Target, a carrier domain-containing protein from Bacteroidota: MEQNEIIAQLRTTLYDVKPQISAAIGNADNFRDDWGLDSLELVEFVARIEQSFKILIPDKDLKELYSLNATAAYLHSKMIVV

Starting minibinder, 77 residues: SSLEEVERLIEREWPDLVAGMERFIARAQREVEALGGGEAARRLARQYARLAVKVFARSLRLFPARARRLRREARQQ

The two are predicted to dock like this:
Amino acid sequence: MEQNEIIAQLRTTLYDVKPQISAAIGNADNFRDDWGLDSLELVEFVARIEQSFKILIPDKDLKELYSLNATAAYLHSKMIVV
Amino acid sequence: SSLEEVERLIEREWPDLVAGMERFIARAQREVEALGGGEAARRLARQYARLAVKVFARSLRLFPARARRLRREARQQ
Repeated sequence: MEQNEIIAQLRTTLYDVKPQISAAIGNADNFRDDWGLDSLELVEFVARIEQSFKILIPDKDLKELYSLNATAAYLHSKMIVV
Repeated sequence: SSLEEVERLIEREWPDLVAGMERFIARAQREVEALGGGEAARRLARQYARLAVKVFARSLRLFPARARRLRREARQQ
């Protein structure tokens, strides 16, 4: 799956969590610092990603999921499979 | 004083976490009610129940580690 397709899916997922930012947030914007995503919203975003992409994201990796770009890069690296 | 600042952040973050959980539940209830009943509504409710357990458990697990990290960072100034 290409990174642009991953980002599009992530925006759909973000809409489920906090629709008011999903269309407006830039790909490089920081979820927490630039858009005020709180701790529970971030954890929900991660949980929905795990369900959609059928992966497990360990707690130690959560710091890597700070923007759409960073999250897509992380997922791309984990989904280079068969 | 730095330790007091960390404790105040924890006190602020706990109510925000609880409020976030309440908003999550309210949103889930509204979405289930919008389906009007039947198997689709029950399926969505089960999906939300599983999601809630996962999200809340992880959020609660991460809270103490975040507090410990903030204390360490405050001591390293």

The site on the target is largely helical. Its nonpolar residues Leu40, Val43 and Ala47 lie among the acidic Asp38, Glu44, Glu50 and Asp59, with the basic Arg48 close by. Two binder helices meet this surface: the first addresses Asp38, Leu40 and Glu44, while the second reaches from Leu40 across to Asp59. All structures and effects on binding described here are computed rather than measured. Each design is made from the template, meaning the best design so far.

If you make F24K in the starting binder, predicted binding falls steeply. Phe24, on the first helix, rests against the target's Glu44. A lysine could in principle pair with that acid, but the mutant cannot be placed reliably on the target, which suggests that a flexible, charged chain is a poor substitute for the ring's broad surface.

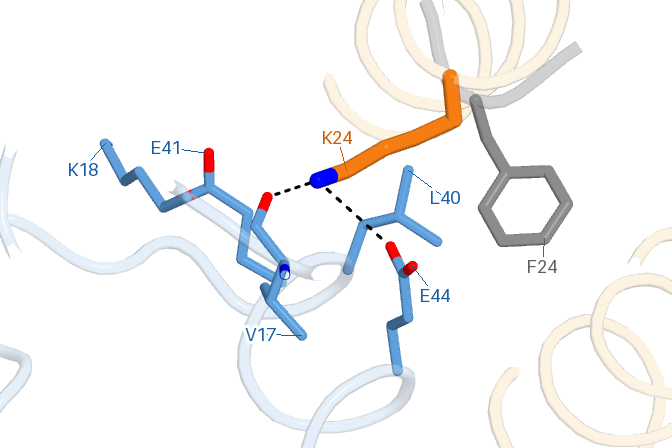
F24K beside target Leu40, Glu41 and Glu44, with the old side chain in gray, the new in orange and target residues in blue. Each close-up shows one of several predicted models, with close polar atoms joined by dashes; only those that persist from model to model count as bonds in the text.

Introduce Y48W and what you get is an improvement in predicted binding. Tyr48, on the second helix, hydrogen-bonds to the target's Arg48, whereas tryptophan only grazes that residue and Glu44. Elsewhere, binder Phe24 gains contact with target Leu40, and binder Leu51 leaves target Ala47. The benefit may therefore come from a shift in how the helices sit. This design becomes the template.

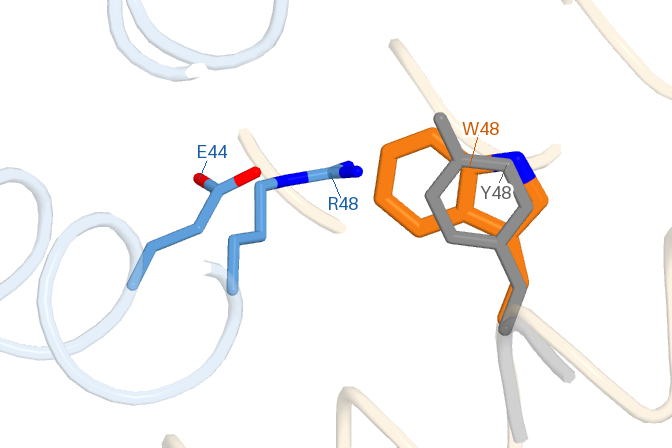
Y48W with target Glu44 and Arg48.

Modeling suggests that, with K54D and F56Y together, the binder loses much of its affinity. In the template's second helix, Lys54 forms a salt bridge with target Glu50 and Phe56 lies against target Leu40; the mutant has no dependable placement. Aspartate may repel Glu50, or the tyrosine hydroxyl may suit its nonpolar surroundings poorly, but the two effects cannot be separated.

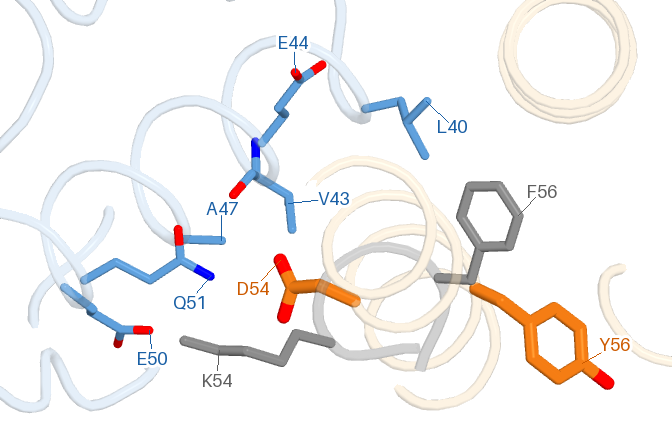
K54D and F56Y laid onto the template's pose, near target Leu40, Ala47 and Glu50.

For K54N with L62I, the computed verdict is a large loss. Asparagine removes the charge that pairs with target Glu50, and isoleucine moves the branch point of binder Leu62, a second-helix residue that leans on target Asp59. Both new residues are less favorable in helices than those they replace, but no convincing complex emerges to show which matters.

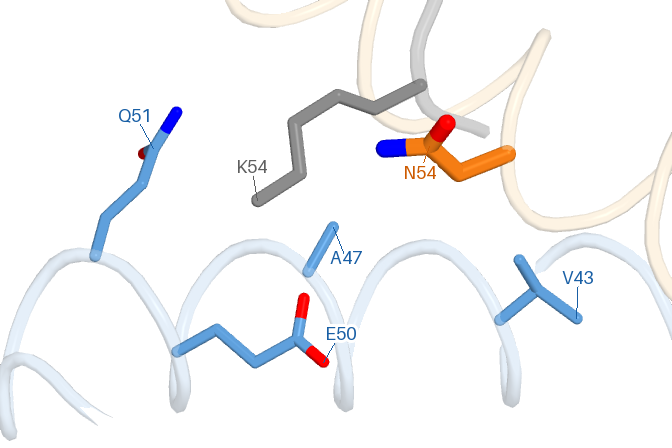
K54N laid onto the template's pose, near target Ala47, Glu50 and Gln51.

The takeaway for R61A is that predicted binding deteriorates. Arg61, on the second helix, forms a salt bridge with target Asp59, and alanine makes no lasting contact. Binder Lys54 picks up contact with target Ala47, apparently too little to make up for the missing charge pair.

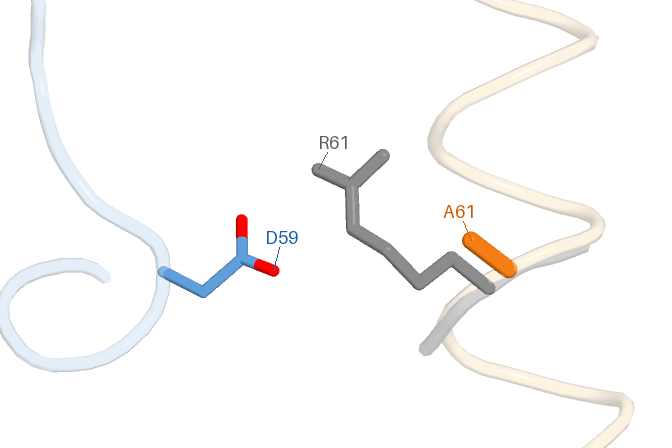
R61A with target Asp59.

Assessed with F56K, the binder is predicted to fall far short of the template. The ring that covers target Leu40 gives way to a charged chain, and the binding mode becomes uncertain. A leucine offers no partner for a charge, so the likely costs are lost packing and the removal of water from the lysine.

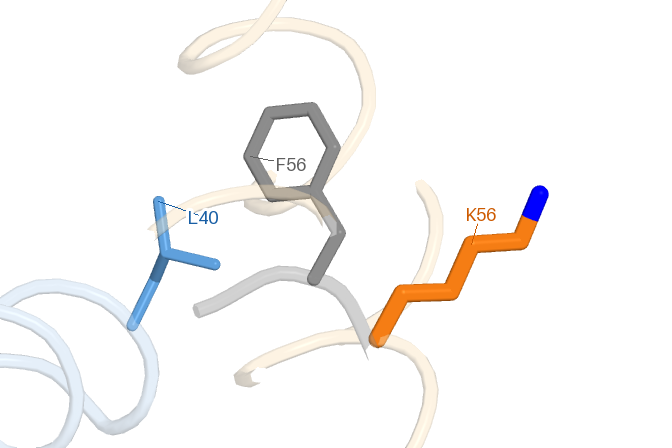
F56K laid onto the template's pose, beside target Leu40.

If you make L51S, modeled binding goes down sharply. Leu51, on the second helix, lies against target Arg48, whose side chain offers a hydrocarbon stem as well as a charge. Serine is probably too short and polar to cover it, although the mutant's placement is too doubtful to confirm this.

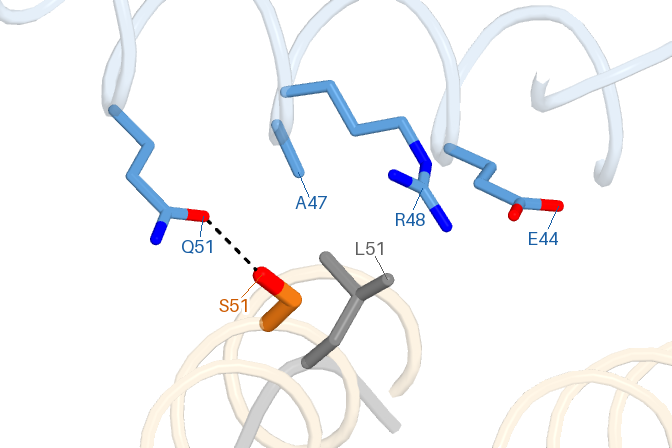
L51S among target Glu44, Ala47, Arg48 and Gln51.

Introduce V55L and the result is a large decline in predicted binding. Val55 sits at the heart of the second helix's binding face, touching target Leu40, Val43 and Glu44. Leucine is also nonpolar, yet it yields no well-defined complex. The space seems to fit valine closely, so that one more carbon may hold the proteins apart.

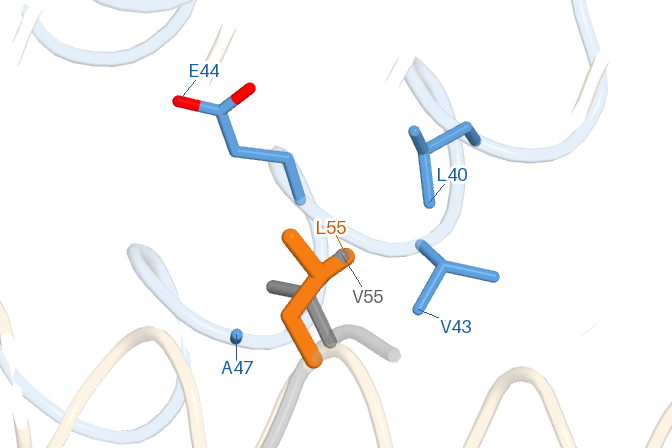
V55L among target Leu40, Val43, Glu44 and Ala47.

Modeling suggests that L17I combined with R61H costs the binder a great deal of affinity. Leu17, on the first helix, touches target Leu40, and isoleucine fails to keep that contact. Histidine, shorter than arginine and mostly uncharged, merely brushes target Asp59 where there was a salt bridge. Either loss could contribute.

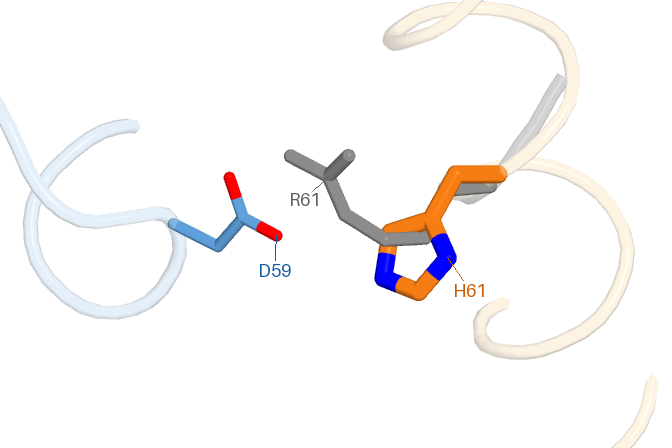
R61H with target Asp59.

For R58I with S59L, both on the second helix, the predicted verdict is a heavy loss. Arg58 lies against the target's Val43 and Leu62, pairs with its Glu50 and Asp59, and hydrogen-bonds to the backbone of its Ile57. Isoleucine offers only nonpolar contact, with target Val43, Val46 and Ala47. The new Leu59 meets target Leu40 and Val43, which serine scarcely reaches, while binder Val55 and Phe56 lose Leu40 and binder Lys54 gains target Gln51. The added packing apparently cannot replace the polar network and the original fit, though neither mutation can be blamed alone.

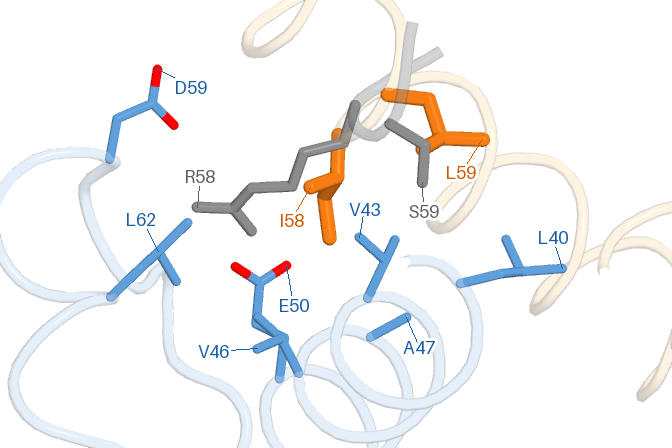
R58I and S59L with target Leu40, Val43, Glu50, Asp59 and Leu62.

The takeaway for F24H is a severe deterioration in expected binding. In the template, Phe24 touches both Leu40 and Glu44 of the target; with histidine, no trustworthy arrangement is found. Taken with the lysine result, this implies that the position needs a large nonpolar surface, which a smaller, polar ring does not supply.

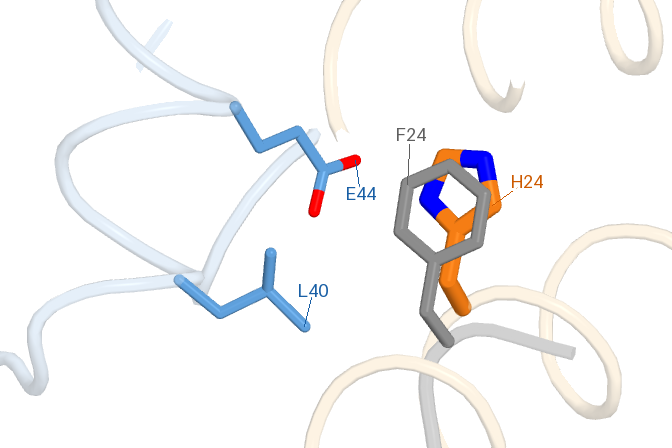
F24H with target Leu40 and Glu44.

Assessed with M21F, the binder underperforms the template in the prediction. Met21, on the first helix, touches target Leu40, as does its replacement. However, binder Phe24 and Phe56 both lose that leucine, while binder Leu51 regains target Ala47. A rigid ring may crowd neighbors that flexible methionine accommodates.

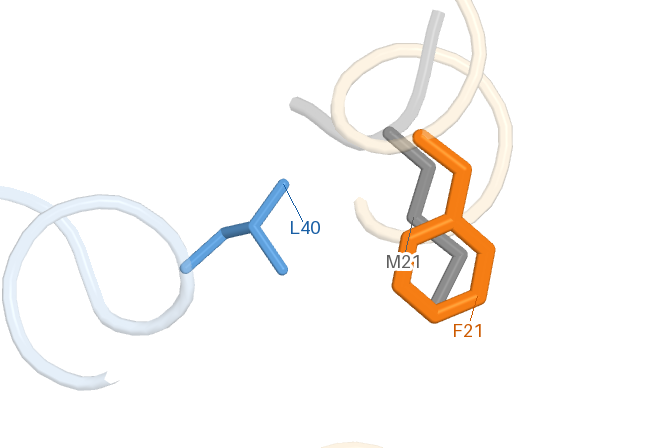
M21F beside target Leu40.

If you make L51R, predicted binding goes down. Arginine preserves the leucine's packing against target Arg48 but brings like charges together. Repulsion plausibly explains the loss, and the retained packing may be why it is milder than with serine.

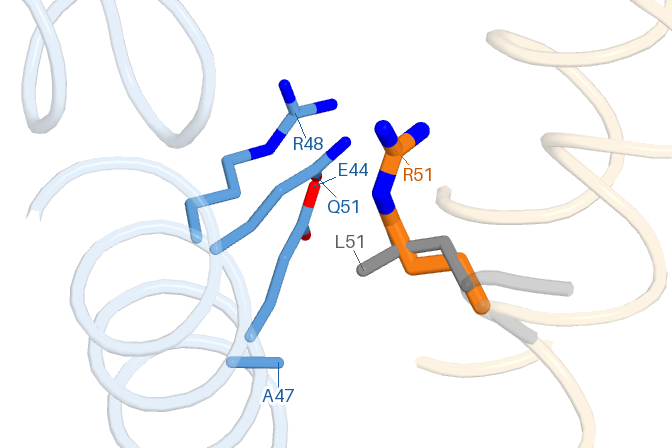
L51R among target Glu44, Ala47, Arg48 and Gln51.

Introduce L17E and what you get is a steep decline in computed binding. Glutamate gives up the contact with target Leu40, and binder Phe24 loses it too. New packing of binder Leu51 on target Ala47 and binder Lys54 on target Glu50 does not compensate. A carboxylate is presumably unwelcome beside a leucine on an already acidic surface.

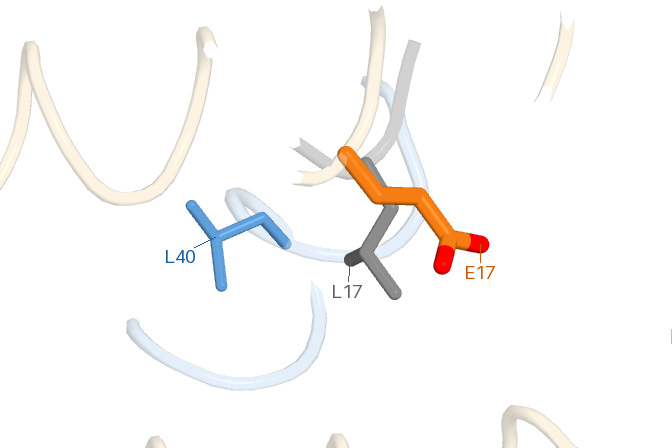
L17E beside target Leu40.

Modeling suggests that, upon G20S, the binder gains affinity. Gly20, on the first helix, hardly reaches target Leu40. Serine settles against it and adds a hydrogen bond to target Asp38. A small hydroxyl-bearing side chain seems well matched to this boundary between nonpolar and charged surface. The mutation joins Y48W in the template.

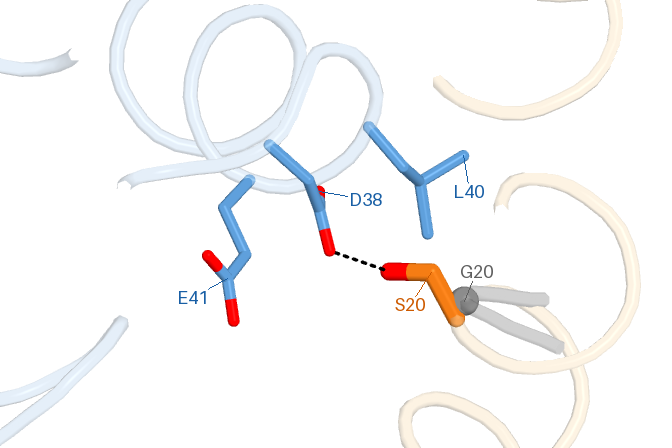
G20S with target Asp38, Leu40 and Glu41.

For P15K with V18I, the computed verdict is a gain. Neither first-helix position makes sustained contact with the target before or after, so contacts do not explain the result. Replacing proline might steady the helix, lysine might complement the target's negative charge, or isoleucine might improve internal packing. Both mutations are carried forward.

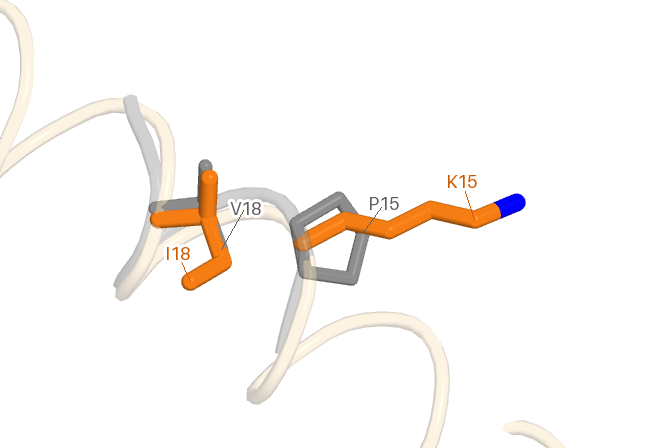
P15K and V18I, with no target residue near enough to be drawn.

Assessed with K54G, the binder is predicted to perform about like the template, which is kept. Lys54 lies against target Ala47 and pairs with Glu50, while glycine does neither. That salt bridge thus appears dispensable, perhaps because binder Arg58 also engages Glu50. The earlier losses involving position 54 more likely stem from the particular replacements or their companion mutations.

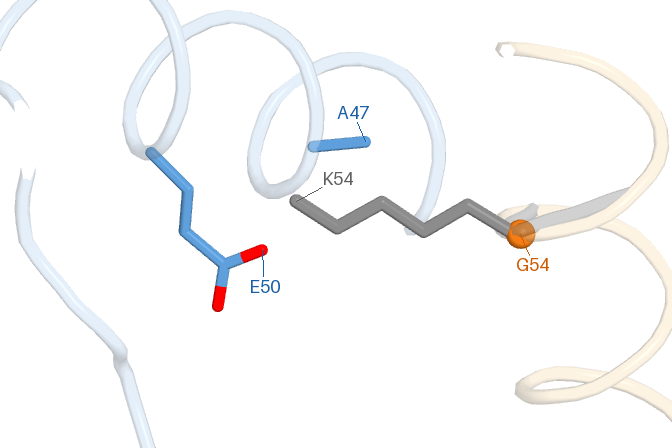
K54G with target Ala47 and Glu50.

The best design carries P15K, V18I, G20S and Y48W. It has a confidently modeled interface and is predicted to bind far better than the starting binder.

Its sequence: SSLEEVERLIEREWKDLIASMERFIARAQREVEALGGGEAARRLARQWARLAVKVFARSLRLFPARARRLRREARQQ

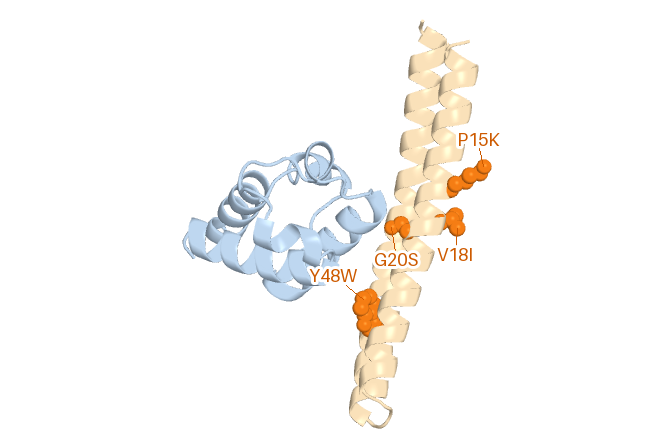
The final complex, with the target in pale blue, the binder in pale orange and the side chains that differ from the start as orange spheres.

The predictions favor a binder that encloses target Leu40 in closely fitted nonpolar side chains: leucine at binder position 17, flexible methionine at 21, phenylalanines at 24 and 56, and compact valine at 55. At the edge of this cluster, serine at 20 reaches target Asp38. Around it, binder arginines meet the target's acids, with Arg23 on Asp38, Arg27 on Glu44, Arg58 on Glu50 and Asp59, and Arg61 on Asp59, although only Arg61 is tested alone. Leucine is preferred at binder position 51, against target Arg48. Tryptophan at 48 and the pairing of Lys15 with Ile18 are favored despite little or no direct contact, while the binder's Lys54 can be spared.

The predictions disfavor charged or polar replacements for the nonpolar residues around target Leu40, extra bulk at binder positions 21 and 55, a small polar or positive residue at 51, and designs that give up the arginines facing target Asp59.